Mutating a minibinder against a hemerythrin domain-containing protein

The target is a hemerythrin domain-containing protein from an Acidobacteriota bacterium.

Target sequence: MELRRLIASAKTTIRVNGARGAHASNAMKRHPGLVPLSRDHHHGLVLARRLILGRSTNPRADWPAERAQQVARLIDFFETDLRRHFEIEEAHVFPAAARDVRDGASRTRALIAEHEVMRGMVRDLLADPTSRLAERLTAFGELLETHIHTEERILFEQMQAACEPEVLEDLGARIADAAADTPGCRL

Starting binder: MLSEAAREFLAYVDEFLAEEAKRGSPGSDSPQAEEYLLYLLREEFDKDSPDGRALEEEIRRYFE

In silico complex, binder last:
Amino acid sequence: MELRRLIASAKTTIRVNGARGAHASNAMKRHPGLVPLSRDHHHGLVLARRLILGRSTNPRADWPAERAQQVARLIDFFETDLRRHFEIEEAHVFPAAARDVRDGASRTRALIAEHEVMRGMVRDLLADPTSRLAERLTAFGELLETHIHTEERILFEQMQAACEPEVLEDLGARIADAAADTPGCRL
Amino acid sequence: MLSEAAREFLAYVDEFLAEEAKRGSPGSDSPQAEEYLLYLLREEFDKDSPDGRALEEEIRRYFE
């Protein structure tokens, strides 16, 4: 199901006026404790888009045209960013959601299963870095994109509504500690 | 005048914001949404190009 009519209307509004009402300027924000994970998600969405399109539109982006070279970029991103991100979610975020969010146990099990699928896809790319790369890289990008959207649009929203403030504060401290200890990003 | 790449980018932005708006109040005008779209823009366009400047103005204006 597409929102083609809404999308077309929003596009016209943005381009014609550039002035949209400030009616929602004080809308609810992402909890500060979750912001570091949401920023990781922004990096993941850029990668996902490049994998789906098979290209970057910026010649300076240093994104390779060859799918075989894009495999190396995906593996590098997984090892430097996604692996740690998944581990933080599995250790800290998902247990809190499983306890506090209605249907949180089943939702977090599904999200963990998606983590396992992506881990498997990376292992499969390492074992065979040449076959059906456009299909496999596009599939990874699509899974990563929908996975991130589920976490942002559903899980994090539900946690902010259901978790006690102390739970979110403790979670934020644990996430910040784990992010500060990321070895590759410091140097 | 926007290139085809810039038009494709705006179509993505419009779809992203439409999906954010479906959830109600927090997503469509949150600082995280603006931060993501500006990050994506900087990754996909030269900020000093005509396209990069026009697209940044469009994004920032939406969130003002």
């Amino acid at each position: 199901m597409e929102l083609r009519r809404l999308i077309a209307s929003a596009k016209t509004t943005i381009r014609v006026n550039g002035a949209r009402g400030a009616h929602a300027s004080n809308a609810m924000k992402r909890h500060p404790g979750l912001v570091p994970l949401s920023r990781d998600h922004h990096h993941g969405l850029v990668l996902a888009r490049r994998l789906i399109l098979g290209r970057s539109t910026n010649p300076r982006a240093d994104w390779p045209a060859e799918r075989a070279q894009q495999v190396a970029r995906l593996i590098d991103f997984f090892e430097t960013d996604l692996r740690r991100h998944f581990e933080i979610e599995e250790a800290h975020v998902f247990p809190a959601a499983a306890r506090d969010v209605r249907d949180g146990a089943s939702r977090t099990r599904a999200l963990i299963a998606e983590h396992e699928v992506m881990r498997g896809m990376v292992r499969d790319l390492l074992a065979d870095p040449t076959s059906r790369l456009a299909e496999r890289l596009t599939a990874f990008g699509e899974l990563l994109e929908t996975h991130i959207h589920t976490e942002e649009r559903i899980l994090f929203e539900q946690m902010q509504a259901a978790c006690e403030p102390e739970v979110l504060e403790d979670l934020g401290a644990r996430i910040a500690d784990a992010a500060a200890d990321t070895p590759g990003c410091r140097l | 005048m926007l290139s085809e790449a810039a038009r494709e980018f705006l179509a993505y932005v419009d779809e992203f914001l439409a999906e954010e708006a479906k959830r109600g109040s927090p997503g469509s005008d949150s600082p995280q949404a603006e931060e993501y779209l500006l990050y994506l823009l900087r990754e996909e366009f030269d900020k000093d190009s005509p396209d990069g400047r026009a697209l940044e103005e469009e994004i920032r204006r939406y969130f003002e």

Every structure and binding outcome here comes from computation, not experiment.

1. The first trial gives the binder aspartate in place of Ala5, leucine in place of Arg23 and phenylalanine in place of Tyr39. On helix 1, Ala5 touches target Thr57 and Arg23 lies against target Arg153; on helix 2, Tyr39 covers target His42, His43 and Val46. The modelled interface improves, making this the incumbent. In a shifted pose, all three positions keep their partners, and Asp5 adds a salt bridge to target Arg55. That bridge and the relief of repulsion at Arg153 plausibly help, though no mutation is isolated.

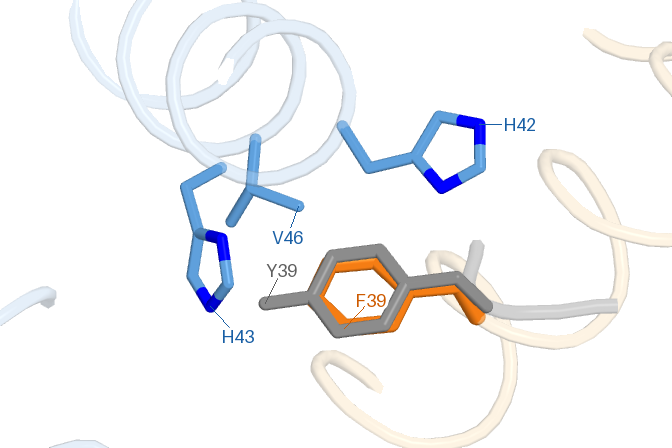
Phenylalanine (orange) in place of Tyr39 (gray), with target His42, His43 and Val46 in blue. Here and below, any dashes link polar atoms that lie close in one sampled model; only those that persist from model to model count as bonds in the text.

2. Next come tyrosine in place of Glu19, phenylalanine in place of Glu20 and leucine in place of Asp29. On helix 1, Glu19 grazes target Arg153 while Glu20 salt-bridges it; the loop residue Asp29 touches target Ile14. Predicted binding is far worse. No reliable pose emerges, so the lost salt bridge is only a suspect.

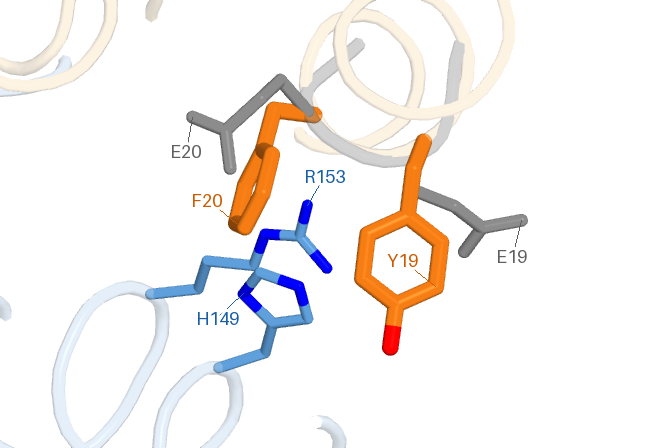
Tyrosine and phenylalanine in place of Glu19 and Glu20, overlaid on the earlier pose beside target His149 and Arg153.

3. Arginine goes in place of Glu20, the partner of target Arg153, and tyrosine in place of Asp29, which meets target Ile14. The modelled interface deteriorates sharply. The pose shifts, with Tyr29 still on Ile14 but Arg20 now near Arg153. Turning attraction into repulsion is the likeliest cost.

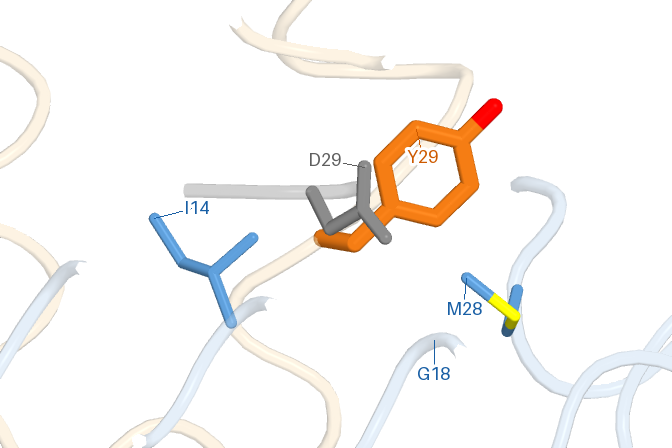
Tyrosine in place of Asp29, with target Ile14, Gly18 and Met28.

4. This trial puts leucine in place of Ser28, a loop residue brushing target Ile14, and tyrosine in place of Gln32, which from helix 2 touches target Lys29 and hydrogen-bonds to the backbone of target Met28. The variant is predicted to bind worse. Leu28 rests on Ile14, and Tyr32 reaches target His149, Glu152 and Arg153. Losses elsewhere, including a hydrogen bond from binder Glu44 to target Thr57, may outweigh these gains.

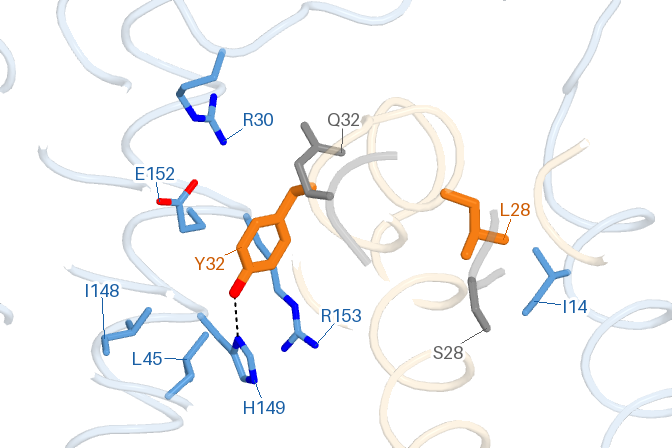
Tyrosine and leucine in place of Gln32 and Ser28, with target residues including Ile14, His149, Glu152 and Arg153.

5. Valine is tried in place of Leu40, which sits on helix 2 against target Val46. The modelled interface deteriorates. The binder shifts, and Val40 scarcely reaches target Val46 and Arg49, suggesting that this hydrophobic contact needs leucine's length.

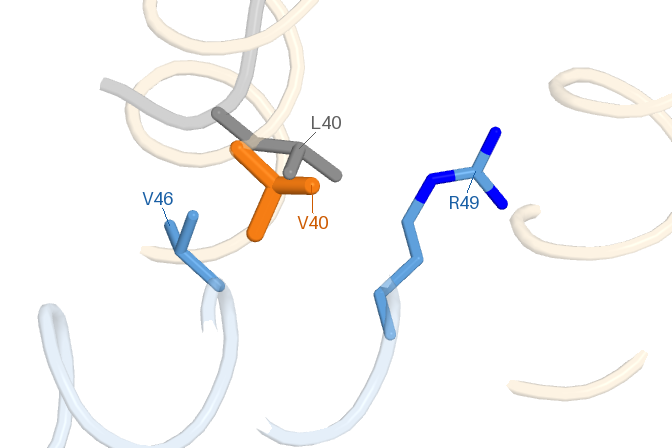
Valine in place of Leu40, with target Val46 and Arg49.

6. Methionine goes in place of Glu44, a helix 2 residue that salt-bridges target Arg50 and hydrogen-bonds to the target loop at Ser56, Thr57 and Asn58. This design is predicted to bind far worse. Met44 lies against target Arg49 and Arg50 and keeps its backbone hydrogen bonds, but the side chain's polar network disappears. Nonpolar packing apparently cannot replace the carboxylate.

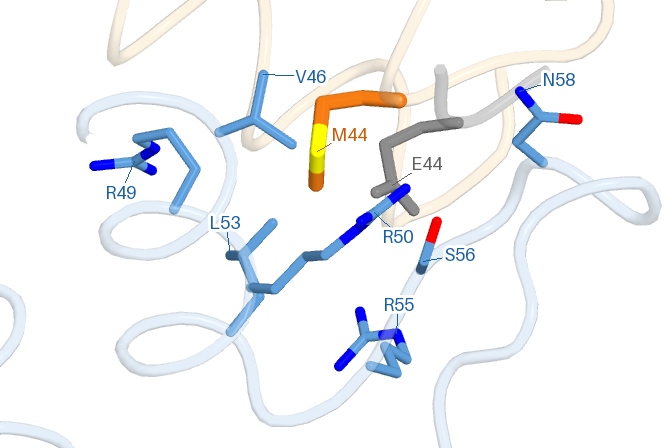
Methionine in place of Glu44, with target residues including Arg49, Arg50, Ser56 and Asn58.

7. The mutations are lysine in place of Asp5, which pairs with target Arg55 and touches target Thr57, and asparagine in place of Glu35, on helix 2 against target His42. A large deterioration of the modelled interface follows. Lys5 keeps only Thr57, and Asn35 hardly meets His42. Both mutations remove an acid, which probably suits this arginine-rich surface poorly.

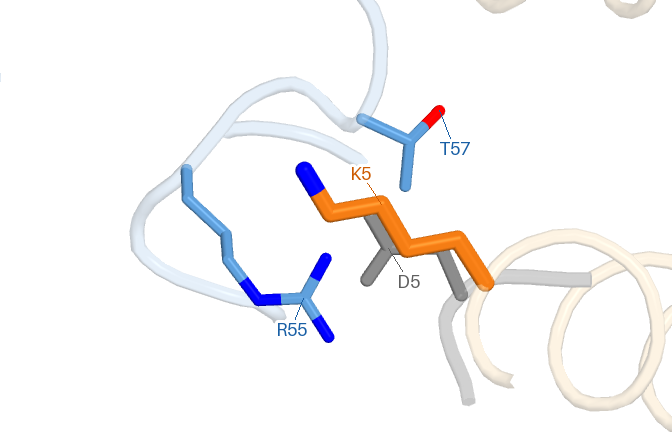
Lysine in place of Asp5, with target Arg55 and Thr57.

8. Threonine stands in place of Asp46, a loop residue salt-bridged to target Arg60. Predicted binding is about the same, and the incumbent stays. Thr46 loses the bridge and only skims target Asn58, so this charge pair seems to contribute little.

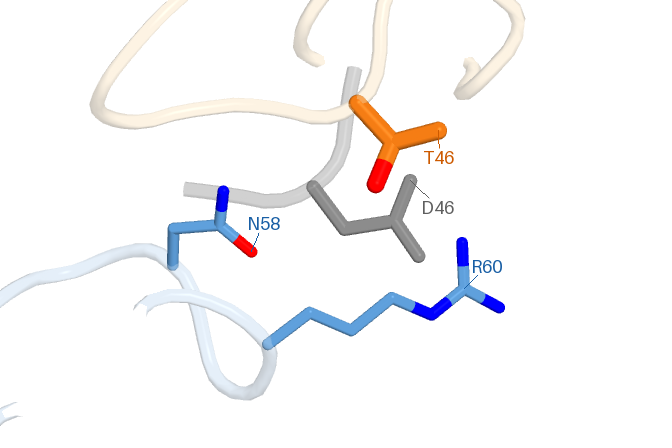
Threonine in place of Asp46, with target Asn58 and Arg60.

9. Isoleucine goes in place of Ser28, at the fringe of target Ile14. The modelled interface holds level, and the mutation is not kept. The pose shifts and Ile28 finds no lasting partner, so the added hydrophobic surface presumably goes unused.

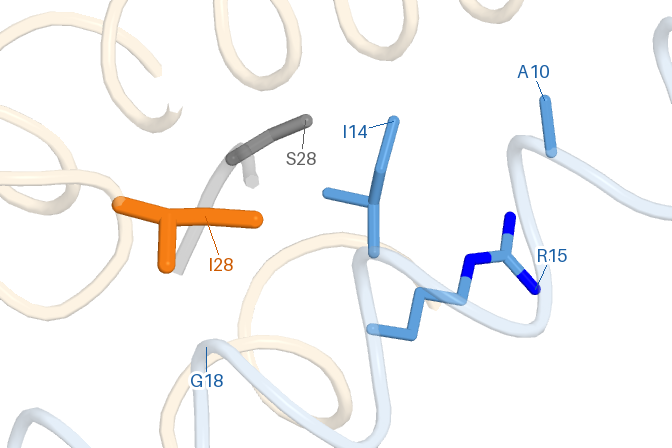
Isoleucine in place of Ser28, with target Ala10, Ile14, Arg15 and Gly18.

10. Aspartate in place of Ser28, near target Ile14, accompanies leucine in place of Glu43. From helix 2, Glu43 touches target Val46, salt-bridges target Arg50 and makes backbone hydrogen bonds to Arg50 and target Asn58. The pair is predicted to bind much worse. The binder cannot be placed with confidence; losing an acid beside Arg50 could be responsible, but so could the new loop charge.

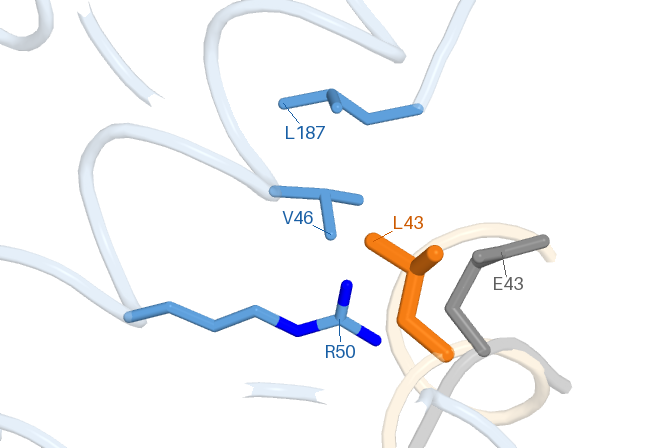
Leucine in place of Glu43, overlaid on the earlier pose with target Val46, Arg50 and Leu187.

11. On helix 3, glutamate goes in place of Arg61, which lies near target Arg4 and hydrogen-bonds through its backbone to target Lys11. Little changes in predicted binding, so the incumbent stands. Glu61 only brushes Lys11; the relieved repulsion and lost bond may cancel, or both may be minor.

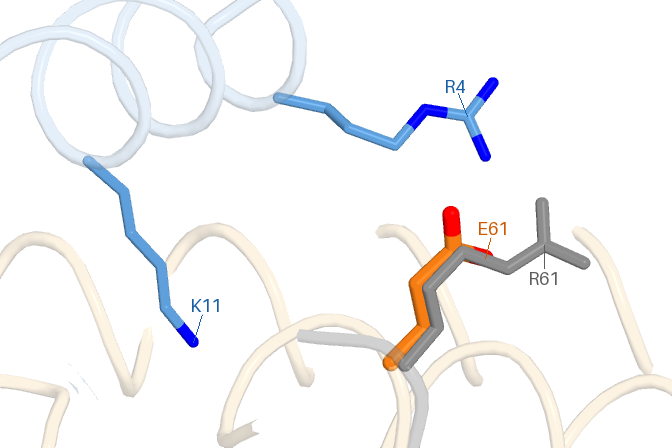
Glutamate in place of Arg61, with target Arg4 and Lys11.

12. Leucine in place of Asp29, the loop residue on target Ile14, now comes alone. It is predicted to bind better and joins the incumbent. Leu29 merely grazes target Lys11, Ile14 and Ala27, while binder Gln32 gains a hydrogen bond to target His42. Leucine's own contacts do not explain the gain, but the result points to the helix 1 mutations as the trouble in trial 2.

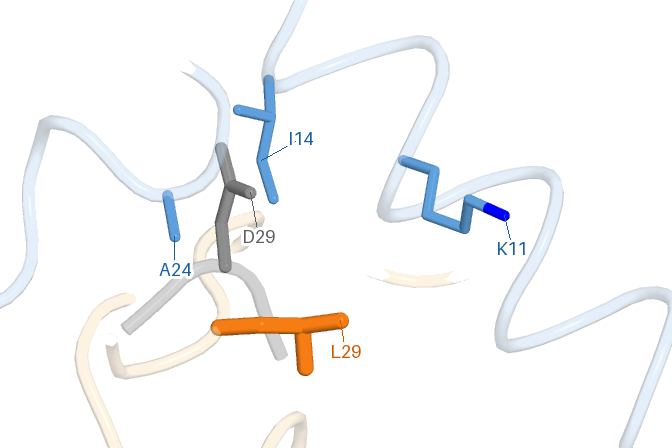
Leucine in place of Asp29, with target Lys11, Ile14 and Ala24.

13. This trial has glycine in place of Ala18 on helix 1 and alanine in place of Gly27 in the loop; the old residues lightly touch target Leu3 and Ile14, respectively. The modelled interface deteriorates severely, leaving no dependable pose. Such faint contacts suggest a conformational cause: glycine weakens helices, and alanine disfavors some turns that glycine allows.

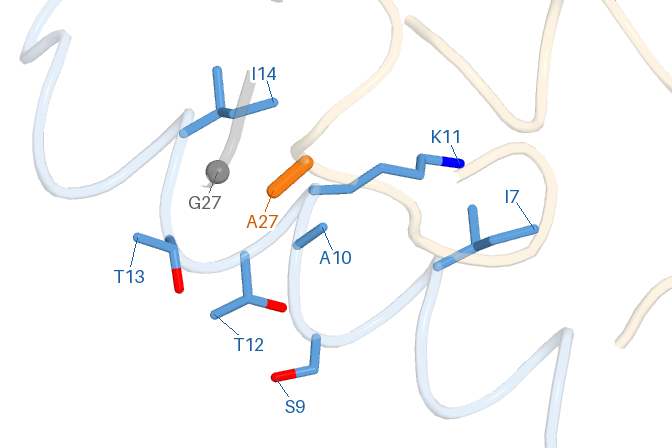
Alanine in place of Gly27, overlaid on the earlier pose near target Ile7 and Ser9 through Ile14.

14. The binder takes tryptophan in place of Ser28, tyrosine in place of Pro31 and leucine in place of Glu35. Ser28 skims target Ile14 and Ala27, Pro31 on helix 2 skims target Ala27 through Lys29, and Glu35 rests on target His42. Predicted binding is worse. In the shifted pose Tyr31 meets Lys29, but Trp28 has no stable partner. Looser contact with His42 may matter, since Leu35 hardly reaches it and binder Gln32 loses its hydrogen bond there.

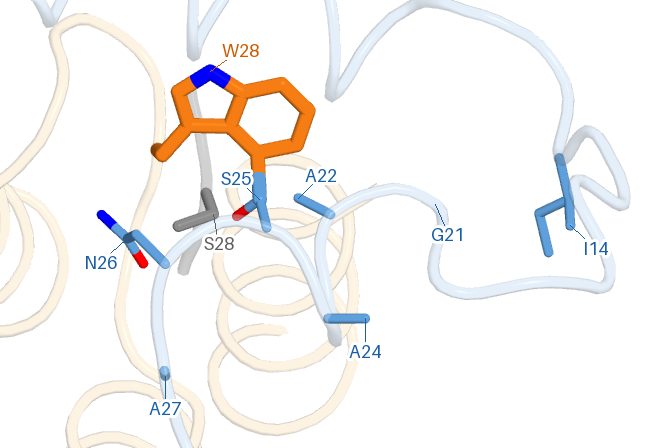
Tryptophan in place of Ser28, with target residues including Ile14, Ala24 and Ala27.

15. Helix 1 receives arginine in place of Tyr12, arginine in place of Glu15 and aspartate in place of Glu20. Tyr12 lies against target Arg49, Glu15 has no consistent partner, and Glu20 salt-bridges target Arg153. The design is predicted to bind far worse, and its placement is uncertain. Added positive charge near the target's arginines is a plausible cause, as is losing the tyrosine ring.

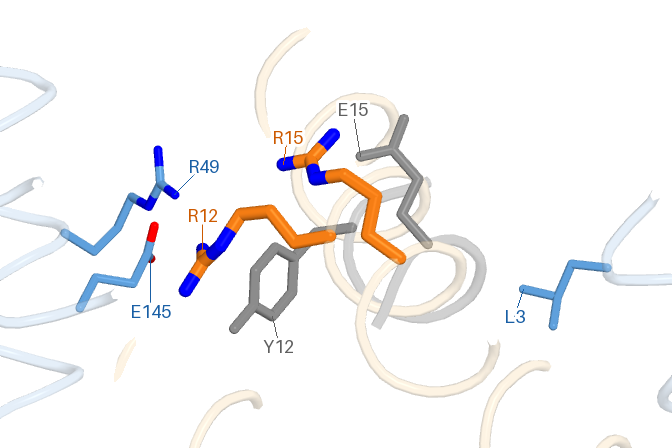
Arginines in place of Tyr12 and Glu15, with target Leu3, Arg49 and Glu145.

16. Aspartate in place of Glu20, the partner of target Arg153, is paired with aspartate in place of Tyr36, which lies on helix 2 against target His42 and Leu45. The modelled interface improves, and both mutations are kept. Asp20 retains the salt bridge and adds a hydrogen bond to target His149; Asp36 keeps both neighbors and hydrogen-bonds to His42. As the pose shifts, binder Tyr12 also bonds to target Glu145. These polar contacts may explain the gain, though neither mutation can be credited alone. The arginines now look the likelier culprits in trial 15.

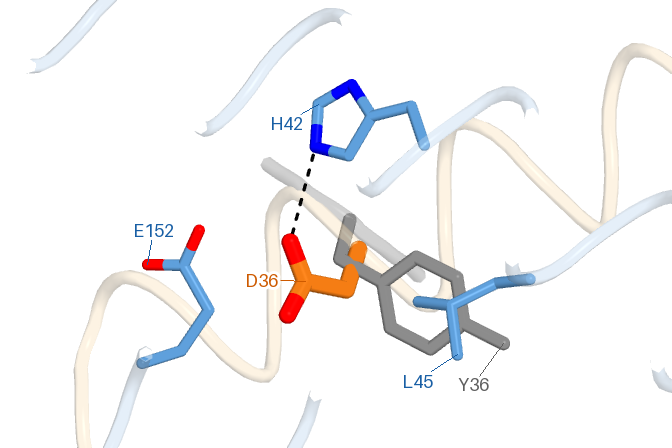
Aspartate in place of Tyr36, with target His42, Leu45 and Glu152.

The best design is that of trial 16, carrying Asp5, Asp20, Leu23, Leu29, Asp36 and Phe39. Its interface is confidently modelled, and it is predicted to bind far better than the starting binder.

Final binder: MLSEDAREFLAYVDEFLAEDAKLGSPGSLSPQAEEDLLFLLREEFDKDSPDGRALEEEIRRYFE

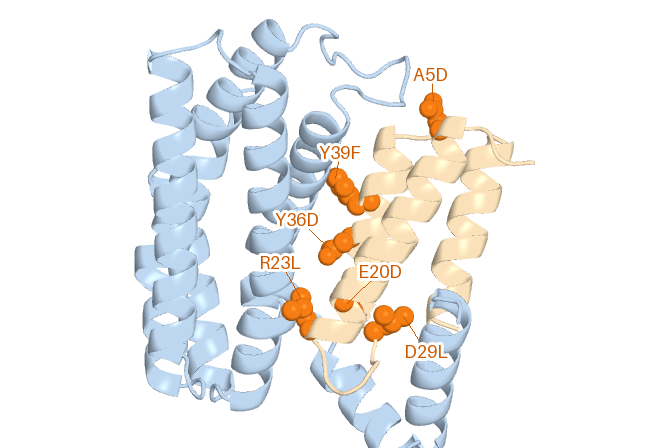
The final complex, with the target pale blue, the binder pale orange and side chains that differ from the start as orange spheres.

The predictions favor well-placed acids facing the target's arginines. The clearest case is binder Glu44, which engages target Arg50, Ser56 and Thr57. Binder Asp5 and Glu8 pair with target Arg55, and Asp20 with target Arg153, where neutral Leu23 also packs. Not every bridge counts: binder Asp46 appears dispensable.

Between these charges, the models favor leucine over valine at binder position 40, against target Val46. The best design also sets Phe39 and a small hydrogen-bonding Asp36 against target His42, Tyr12 against target Arg49, Phe16 against target Leu45 and His149, and Glu43 against target Val46, although none of these is tested alone. In the binder's loop, leucine is favored over aspartate at position 29.

The predictions argue against removing the acid at binder position 44 or shortening Leu40 and, on the weaker evidence of combined mutations, against positive charge at positions 5, 12, 15 and 20 or disturbing Ala18 and Gly27. Extra bulk at position 28 brings no predicted benefit.